Mutating a nanobody against an Aha1-like domain

The starting design is a nanobody modelled against an Activator of Hsp90 ATPase homologue 1/2-like C-terminal domain-containing protein. Its CDR1, CDR2 and framework lie along a target helix, while CDR3 reaches into an adjoining hydrophobic pocket. Every structure and effect described here is computed, not measured.

Target sequence: MSRTIQHTFFIPQPPEVVWEYLTDSELLSQWLMKNSFKPKLGYEFQFHTKPMPKVGFDGIVYCKVIELNKPHKLSYTWVGGMPGKKPNLDSVVTWTLKAIEGGTELYLEHAGFRGVKNLIGYLAMNSGWKKIGKRIQELIENQSHGNSAT

Starting nanobody: QVQLQESGGGLVMTGGSLRLSCAVSGRTFSIYIRAWFRQAPGKEREFVSGMVIDDGDSYSADSVKDRFTISRDKTKNTVYLQMNSLKPEDTAVYYCAALQDPDPAEYFFHEGNLYWGQGTQVTVSS

In silico complex, binder last:
């Protein structure tokens, strides 16, 4: 049985502003992870973080852009594990942006979780995405309210 | 060092109920997730139910989701498993598990780095 993580975040900026935080590699790195993202359909890129060899993770999430509809929808594959081994996680992340009064409704879907042995991972990632969504909210709010050292 | 101690196991008739408890001691880290697993003789250990401690989000395996409920008492640092409508196939050693609060990036790949209790036997007779 496949499982899906779903979260909705409100961001008090138009979708065009929010889109840059999803698709500019430097902005994306400030709230998610260091990455080589480029906004090009079919582009293969990576997220990089601390290796955790004891749980079969080399610190690299391998991704491919599979949908790109600026500023409304971005989707990419999300594959993690060790090189040359069956991935521990083989999934798809989708971001959807809807203009609403006062800002953007930012919808996250992370799909592809299967089987009983992924259940701790599912629970951990579901809560982790909630915390990460708060991080992008705070980042955009701080930068839009003139939290500048200039 | 964190230590987990299960209690509340025992013998119960089919259709009966039990409540398992898992207390944690040790003050060396914060706990992100508490969970219950079980292992019947000759079978692999399987996930039963789990909870993110901060927000109370929980998830149970499909085989038990209508009968078992995980809950917590944050003031006592204890989680519970309420097991209702017990069946003989629920007979197993039940283990409490804890996942330490990780660095943010670790949220995505935690599946095997757990602390375990010693287990408590649950036996459901006909």
């Amino acid at each position: 049985m496949s499982r899906t993580i779903q979260h909705t975040f409100f961001i008090p900026q138009p979708p065009e502003v929010v889109w840059e935080y999803l698709t500019d590699s430097e902005l994306l790195s400030q709230w998610l992870m260091k990455n080589s993202f480029k906004p090009k359909l079919g582009y293969e890129f990576q997220f990089h973080t601390k290796p955790m060899p004891k749980v079969g993770f080399d610190g690299i999430v391998y991704c491919k852009v599979i949908e790109l509809n600026k500023p409304h929808k971005l989707s990419y594959t999300w594959v993690g594990g060790m090189p040359g081994k069956k991935p521990n996680l083989d999934s798809v992340v989708t971001w959807t942006l809807k203009a609403i009064e006062g800002g953007t409704e930012l919808y996250l879907e992370h799909a592809g979780f299967r089987g009983v042995k992924n259940l701790i991972g599912y629970l951990a990632m579901n809560s982790g995405w909630k915390k990460i969504g708060k991080r992008i909210q705070e980042l955009i709010e701080n930068q839009s309210h003139g939290n500048s050292a200039t | 060092q964190v230590q987990l101690q299960e209690s509340g196991g025992g013998l119960v008739m089919t259709g009966g109920s039990l409540r398992l408890s898992c207390a944690v001691s040790g003050r060396t880290f914060s706990i992100y997730i508490r969970a219950w697993f079980r292992q019947a003789p000759g079978k692999e250990r399987e996930f039963v139910s789990g909870m993110v401690i901060d927000d109370g989000d929980s998830y149970s395996a499909d085989s038990v989701k209508d009968r078992f409920t995980i809950s917590r008492d944050k003031t006592k640092n204890t989680v519970y498993l309420q097991m209702n409508s017990l069946k003989p196939e629920d007979t197993a050693v039940y283990y409490c598990a804890a996942l330490q609060d990780p660095d943010p990036a670790e949220y995505f790949f935690h599946e095997g780095n757990l602390y375990w209790g010693q287990g408590t036997q649950v036996t459901v007779s006909s």

Residues are numbered sequentially along each chain, not by an antibody scheme. Each step mutates the parent, meaning the best design so far.

Step 1. Problem: Y59D replaces a CDR2 tyrosine that hydrogen-bonds to target Arg3 and rests against it and Leu119. True or false: the variant is predicted to bind less well than the starting design. Solution: False; it is predicted to bind better and becomes the parent. Asp59 forms a salt bridge with Arg3, which also gains a hydrogen bond from the binder's Ser60 backbone. Pairing opposite charges probably outweighs the lost packing.

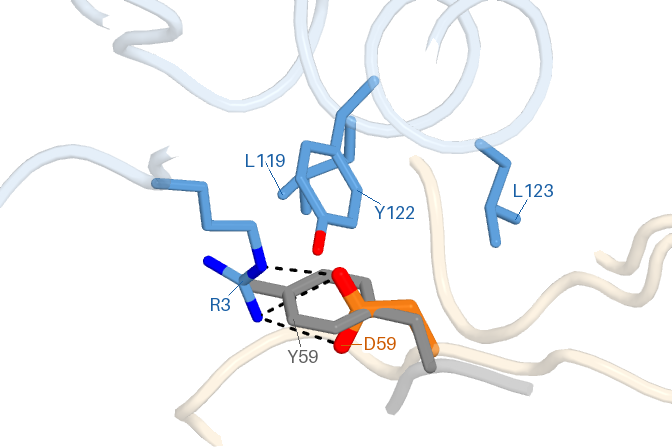
Y59D near target Arg3, Leu119, Tyr122 and Leu123, with the old side chain gray, the new one orange and target residues blue. Throughout, dashed lines are the polar contacts of just the one model drawn; the description keeps to bonds found in a majority of the models.

Step 2. Problem: Q100K changes a CDR3 glutamine with no stable target contact. Is this a predicted improvement or regression? Solution: Neither, so the parent stays. Binder Tyr107 picks up target Ile132, but the lysine finds no partner, which probably makes its charge unimportant.

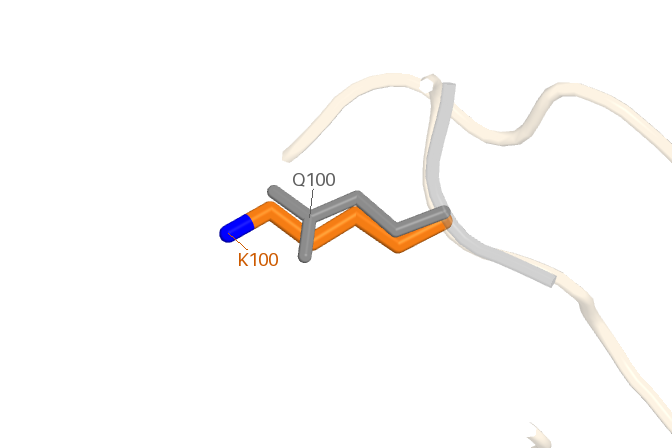
Q100K, with no target residue near enough to draw.

Step 3. Problem: H110G removes a CDR3 side chain that makes no lasting target contact. Does it strengthen predicted binding? Solution: No, it stays about the same, as does the parent. Glycine grazes target Gly121 and Ala124, and the binder's Ser60 loses its bond to Arg3. The histidine apparently contributes little here.

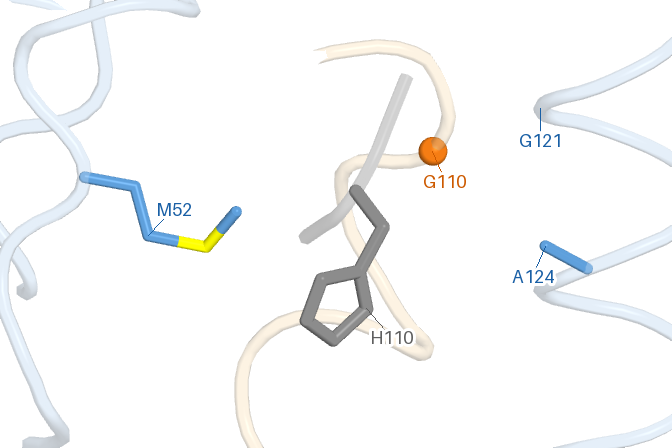
H110G near target Met52, Gly121 and Ala124.

Step 4. Problem: Y32F and F108L come together. In CDR1, Tyr32 lies against target Ala124 and Ser127 and hydrogen-bonds to the backbone of Ala124 and Gly128. In CDR3, Phe108 sits among target Leu32, Trp78, Met125, Trp129 and Ile132. True or false: predicted binding falls. Solution: False; it holds level, and the parent stays. Phe32 keeps the packing without the hydrogen bonds, while Leu108 touches Trp78, Gly128, Trp129 and Ile132. Both may be harmless, or their effects may cancel.

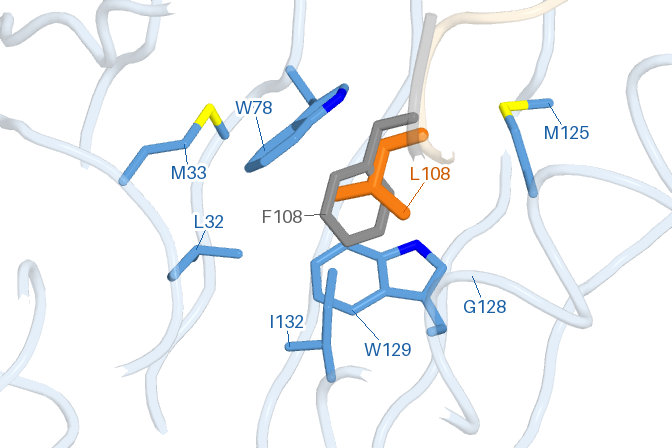
F108L among target Leu32, Met33, Trp78, Met125, Gly128, Trp129 and Ile132.

Step 5. Problem: L114N alters a CDR3 leucine that just brushes target Ile120. Is the modelled result an improvement or a regression? Solution: A regression, so it is dropped. Asn114 has no stable contact, and the binder's Ser60 again loses Arg3, though that cost nothing in step 3. The contacts explain little; leucine may support the loop's shape.

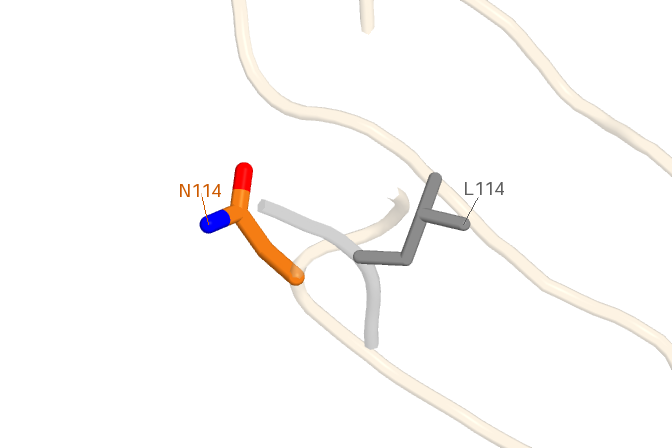
L114N, with the old binder overlaid on the new pose and no target residue within drawing range.

Step 6. Problem: F109P replaces a CDR3 ring nestled against target Met52, Phe57 and Val61. Is binding expected to strengthen? Solution: No, it is predicted to be far weaker, and the parent stays. The binder shifts, leaving Pro109 against target Ala124. Binder Tyr107 gains Trp31, Ile132 and Arg135, but Tyr32 loses its hydrogen bonds and Val52 leaves Ser127. Proline probably both empties the pocket and constrains the loop.

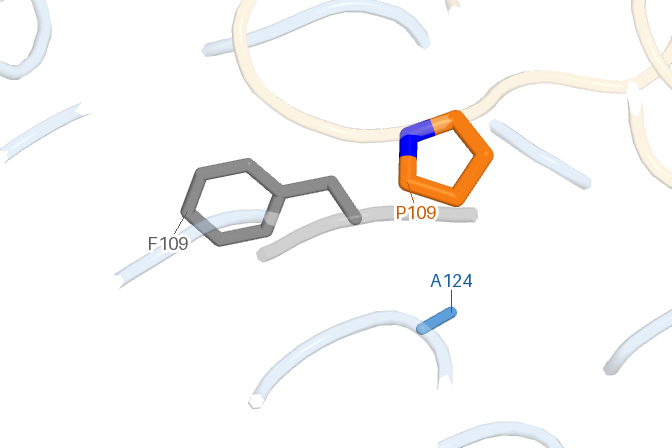
F109P beside target Ala124, with the old binder overlaid on the new pose.

Step 7. Problem: D59E lengthens the CDR2 acid paired with target Arg3. True or false: predicted binding drops below the parent's. Solution: False; it is comparable, and Asp59 stays. Glutamate keeps the salt bridge and adds contact with target Tyr122 and Leu123, suggesting that charge matters more than length.

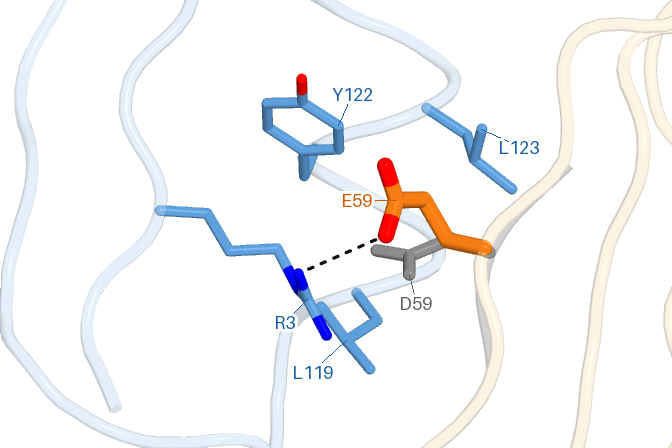
D59E near target Arg3, Leu119, Tyr122 and Leu123.

Step 8. Problem: D57P and D59S remove CDR2 salt bridges to target Lys130 and Arg3, respectively. Does the prediction show an improvement or a regression? Solution: A large regression, and both are discarded. No reliable binding arrangement emerges. The lost charges or proline's rigidity could be responsible, and the two mutations cannot be separated.

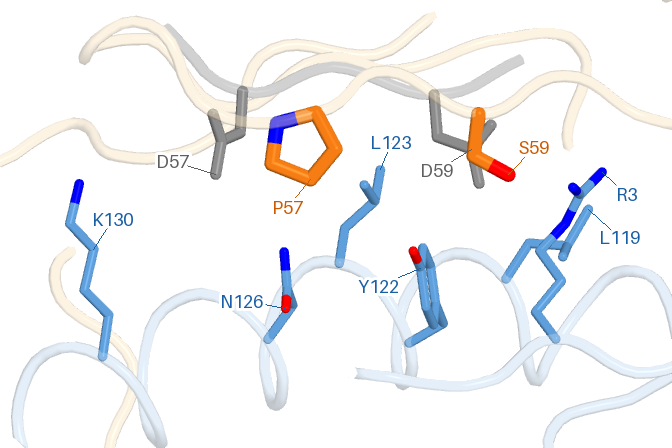
D57P and D59S with target Arg3, Leu119, Tyr122, Leu123, Asn126 and Lys130.

Step 9. Problem: D101N neutralizes a CDR3 aspartate in marginal contact with target Lys131. Does computed binding strengthen? Solution: No, it is about the same, and the parent stays. Asn101 makes no lasting contact, and the original was probably too slight to miss.

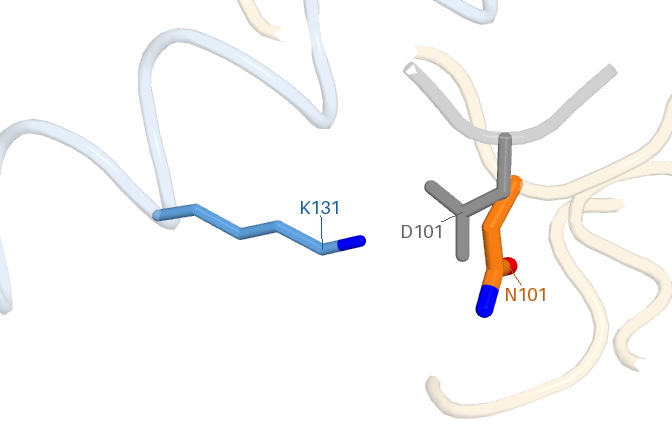
D101N near target Lys131.

Step 10. Problem: Y32Q and A35T alter CDR1, where Tyr32 packs and hydrogen-bonds along the target helix and Ala35 skims target Ile120. True or false: the variant is predicted to bind less well. Solution: True, by a wide margin, so the parent stays. Its placement on the target becomes uncertain. Glutamine may pack poorly or threonine may crowd its neighbours; neither is tested alone.

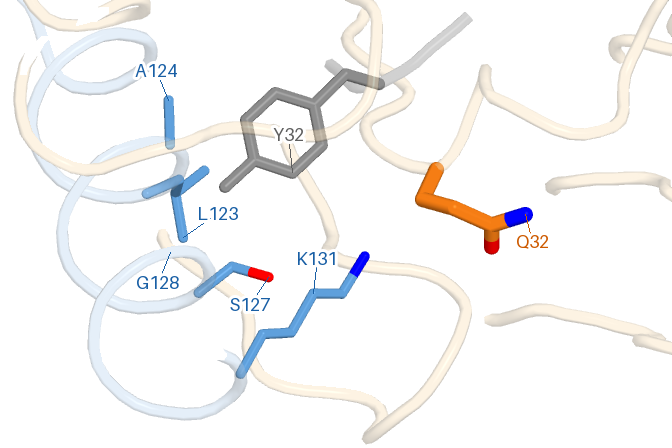
Y32Q with target Leu123, Ala124, Ser127, Gly128 and Lys131.

Step 11. Problem: Y32L removes the same CDR1 ring from target Ala124 and Ser127, along with its hydrogen-bonding hydroxyl. Is this a predicted improvement or regression? Solution: Neither; it performs on par, and tyrosine stays. Leu32 touches only Ala124, so modest hydrophobic contact seems sufficient.

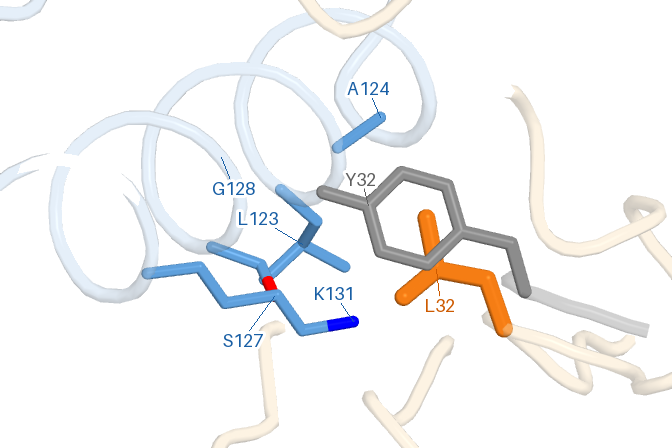
Y32L with target Leu123, Ala124, Ser127, Gly128 and Lys131.

Step 12. Problem: Y32I replaces that helix-binding tyrosine, and G50S enlarges a CDR2 glycine that grazes target Leu123. Do they strengthen predicted binding? Solution: No, it weakens greatly, and both are dropped. The model finds no dependable fit. Since leucine is tolerated at binder position 32, isoleucine's branching near the backbone or crowding by serine may be the cause.

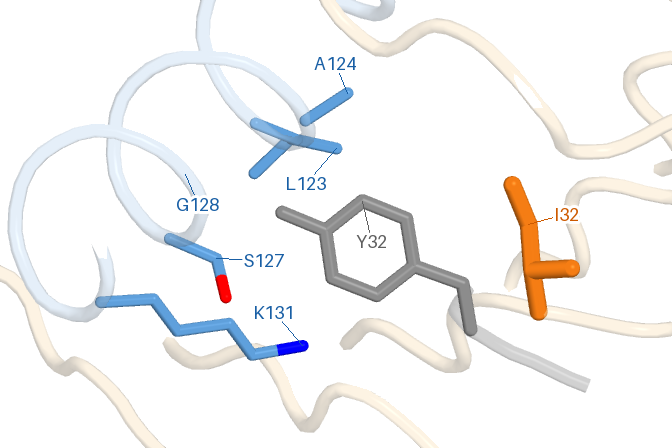
Y32I with target Leu123, Ala124, Ser127, Gly128 and Lys131.

Step 13. Problem: I33V shortens a CDR1 residue touching target Ile120, Leu123 and Ala124. D55I replaces a CDR2 acid bonded to target Ser127 and Lys130. True or false: modelled binding declines. Solution: True, steeply, and the parent stays. The complex can no longer be placed with confidence. Reduced packing, lost polar bonds or both could account for it.

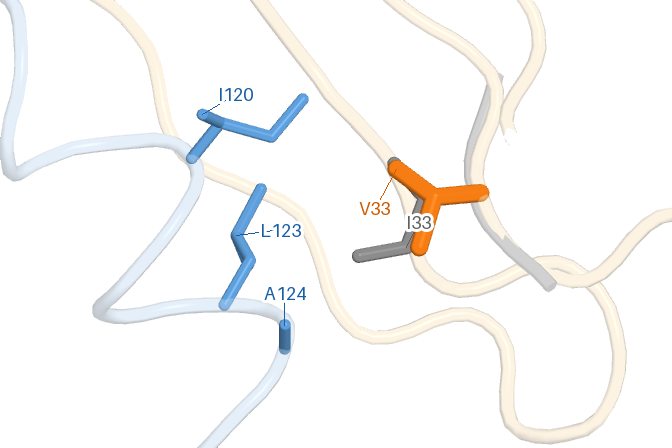
I33V near target Ile120, Leu123 and Ala124, with the variant overlaid on the earlier design's pose.

Step 14. Problem: G112I adds bulk at a CDR3 glycine that scarcely reaches target Val55. Is it expected to be an improvement or a regression? Solution: Neither, so glycine stays. Ile112 meets target Ile120, and binder Tyr32 and His110 bond to Ser127 and Asn88, respectively, but binder Phe108 loses Met125. The gains and the loss may balance.

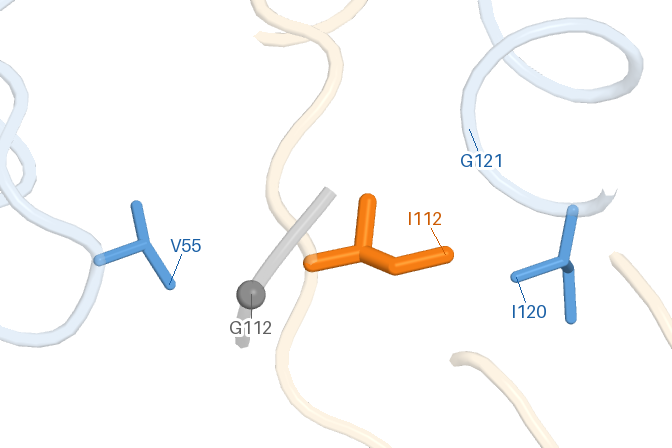
G112I near target Val55, Ile120 and Gly121.

Step 15. Problem: F108L, now alone, replaces the CDR3 ring lying among target Leu32, Trp78, Met125, Trp129 and Ile132. Does it strengthen predicted binding? Solution: Yes, and it joins the parent. Leu108 contacts Trp78, Gly128, Trp129 and Ile132. The binder's Phe109 now reaches Trp78, and its Pro104 backbone bonds to Arg135. A smaller side chain may let the loop settle better, a benefit that Y32F apparently masks in step 4.

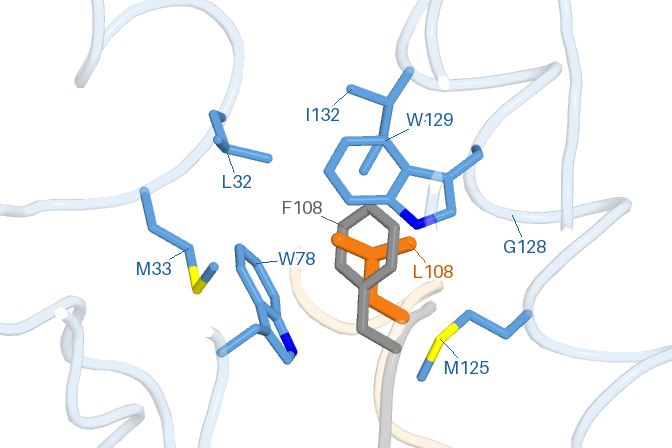
F108L among target Leu32, Met33, Trp78, Met125, Gly128, Trp129 and Ile132.

Step 16. Problem: A105I and Y107S change CDR3, where Ala105 brushes target Thr49 and Tyr107 leans on target Lys131. True or false: predicted binding falls short of the parent's. Solution: False; it improves, and both are kept. Ile105 contacts target Leu32, Met33 and Ile132, while Ser107 touches Ala124 and forms a backbone-to-backbone hydrogen bond with Met125. Binder Asp59, Leu99 and Pro104 gain packing, though Tyr32 loses its hold on Ala124 and Gly128. The pair probably seats the loop more snugly, but the credit cannot be divided.

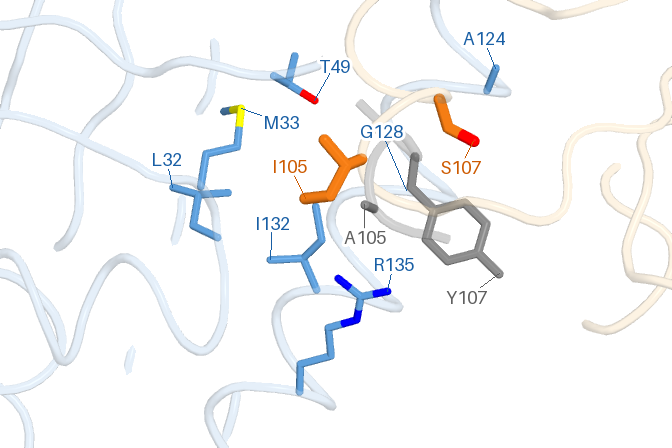
A105I and Y107S with target Leu32, Met33, Thr49, Ala124, Gly128, Ile132 and Arg135.

Step 17. Problem: L99V and E111V change two CDR3 residues that both press on target Ile120. Is the predicted result an improvement or a regression? Solution: An improvement, and both are kept. Val111 holds the Ile120 contact, Val99 nearly withdraws, and binder Tyr32 regains packing with Ala124. Removing a charge beside a hydrophobic residue plausibly helps, though neither mutation is isolated.

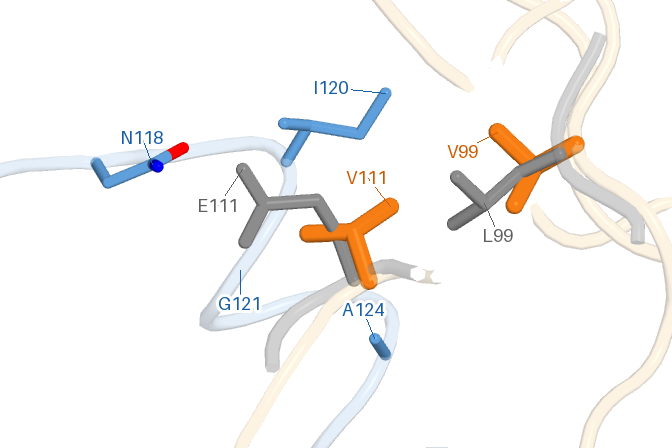
L99V and E111V with target Asn118, Ile120, Gly121 and Ala124.

The best design carries Y59D, L99V, A105I, Y107S, F108L and E111V. It is predicted to bind far better than the starting design, with a confidently modelled interface.

Final nanobody: QVQLQESGGGLVMTGGSLRLSCAVSGRTFSIYIRAWFRQAPGKEREFVSGMVIDDGDSDSADSVKDRFTISRDKTKNTVYLQMNSLKPEDTAVYYCAAVQDPDPIESLFHVGNLYWGQGTQVTVSS

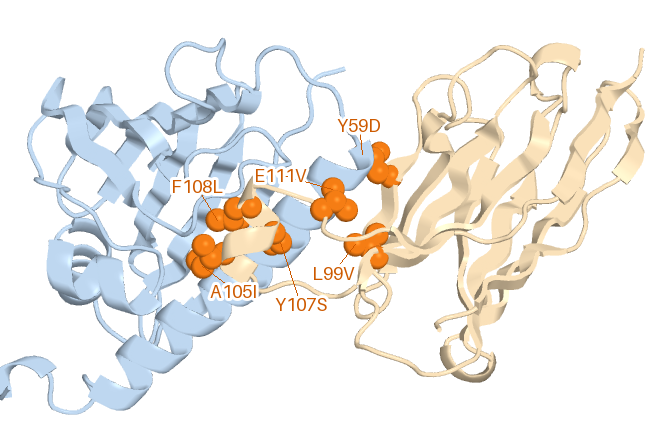
The final complex, with the target pale blue, the binder pale orange and side chains that differ from the start as orange spheres.

The predictions favor a CDR3 that fills the target's hydrophobic pocket with well-sized side chains: Phe109 against Met52, Phe57, Val61 and Trp78, Leu108 against Trp129 and Ile132, and Ile105 against Leu32 and Met33, with a small Ser107 bonding to the helix backbone. They also favor nonpolar cover for target Ile120, Leu123 and Ala124, supplied by binder Ile33, Phe37, Phe47, Val52, Val111 and a tyrosine or other hydrophobic residue, such as leucine, at 32.

Around this core, the models pair the target's positive charges with binder acids, most clearly aspartate or glutamate at 59 for Arg3. In the final design, Asp55 also meets Lys130, Asp101 and Asp103 meet Lys131 and Arg135, and Glu106 meets Lys50, although their individual value is unproven. The predictions argue against proline at binder position 109, asparagine at 114, and the paired mutations that strip CDR2 of its acids or alter Tyr32 together with the small Ala35 or Gly50.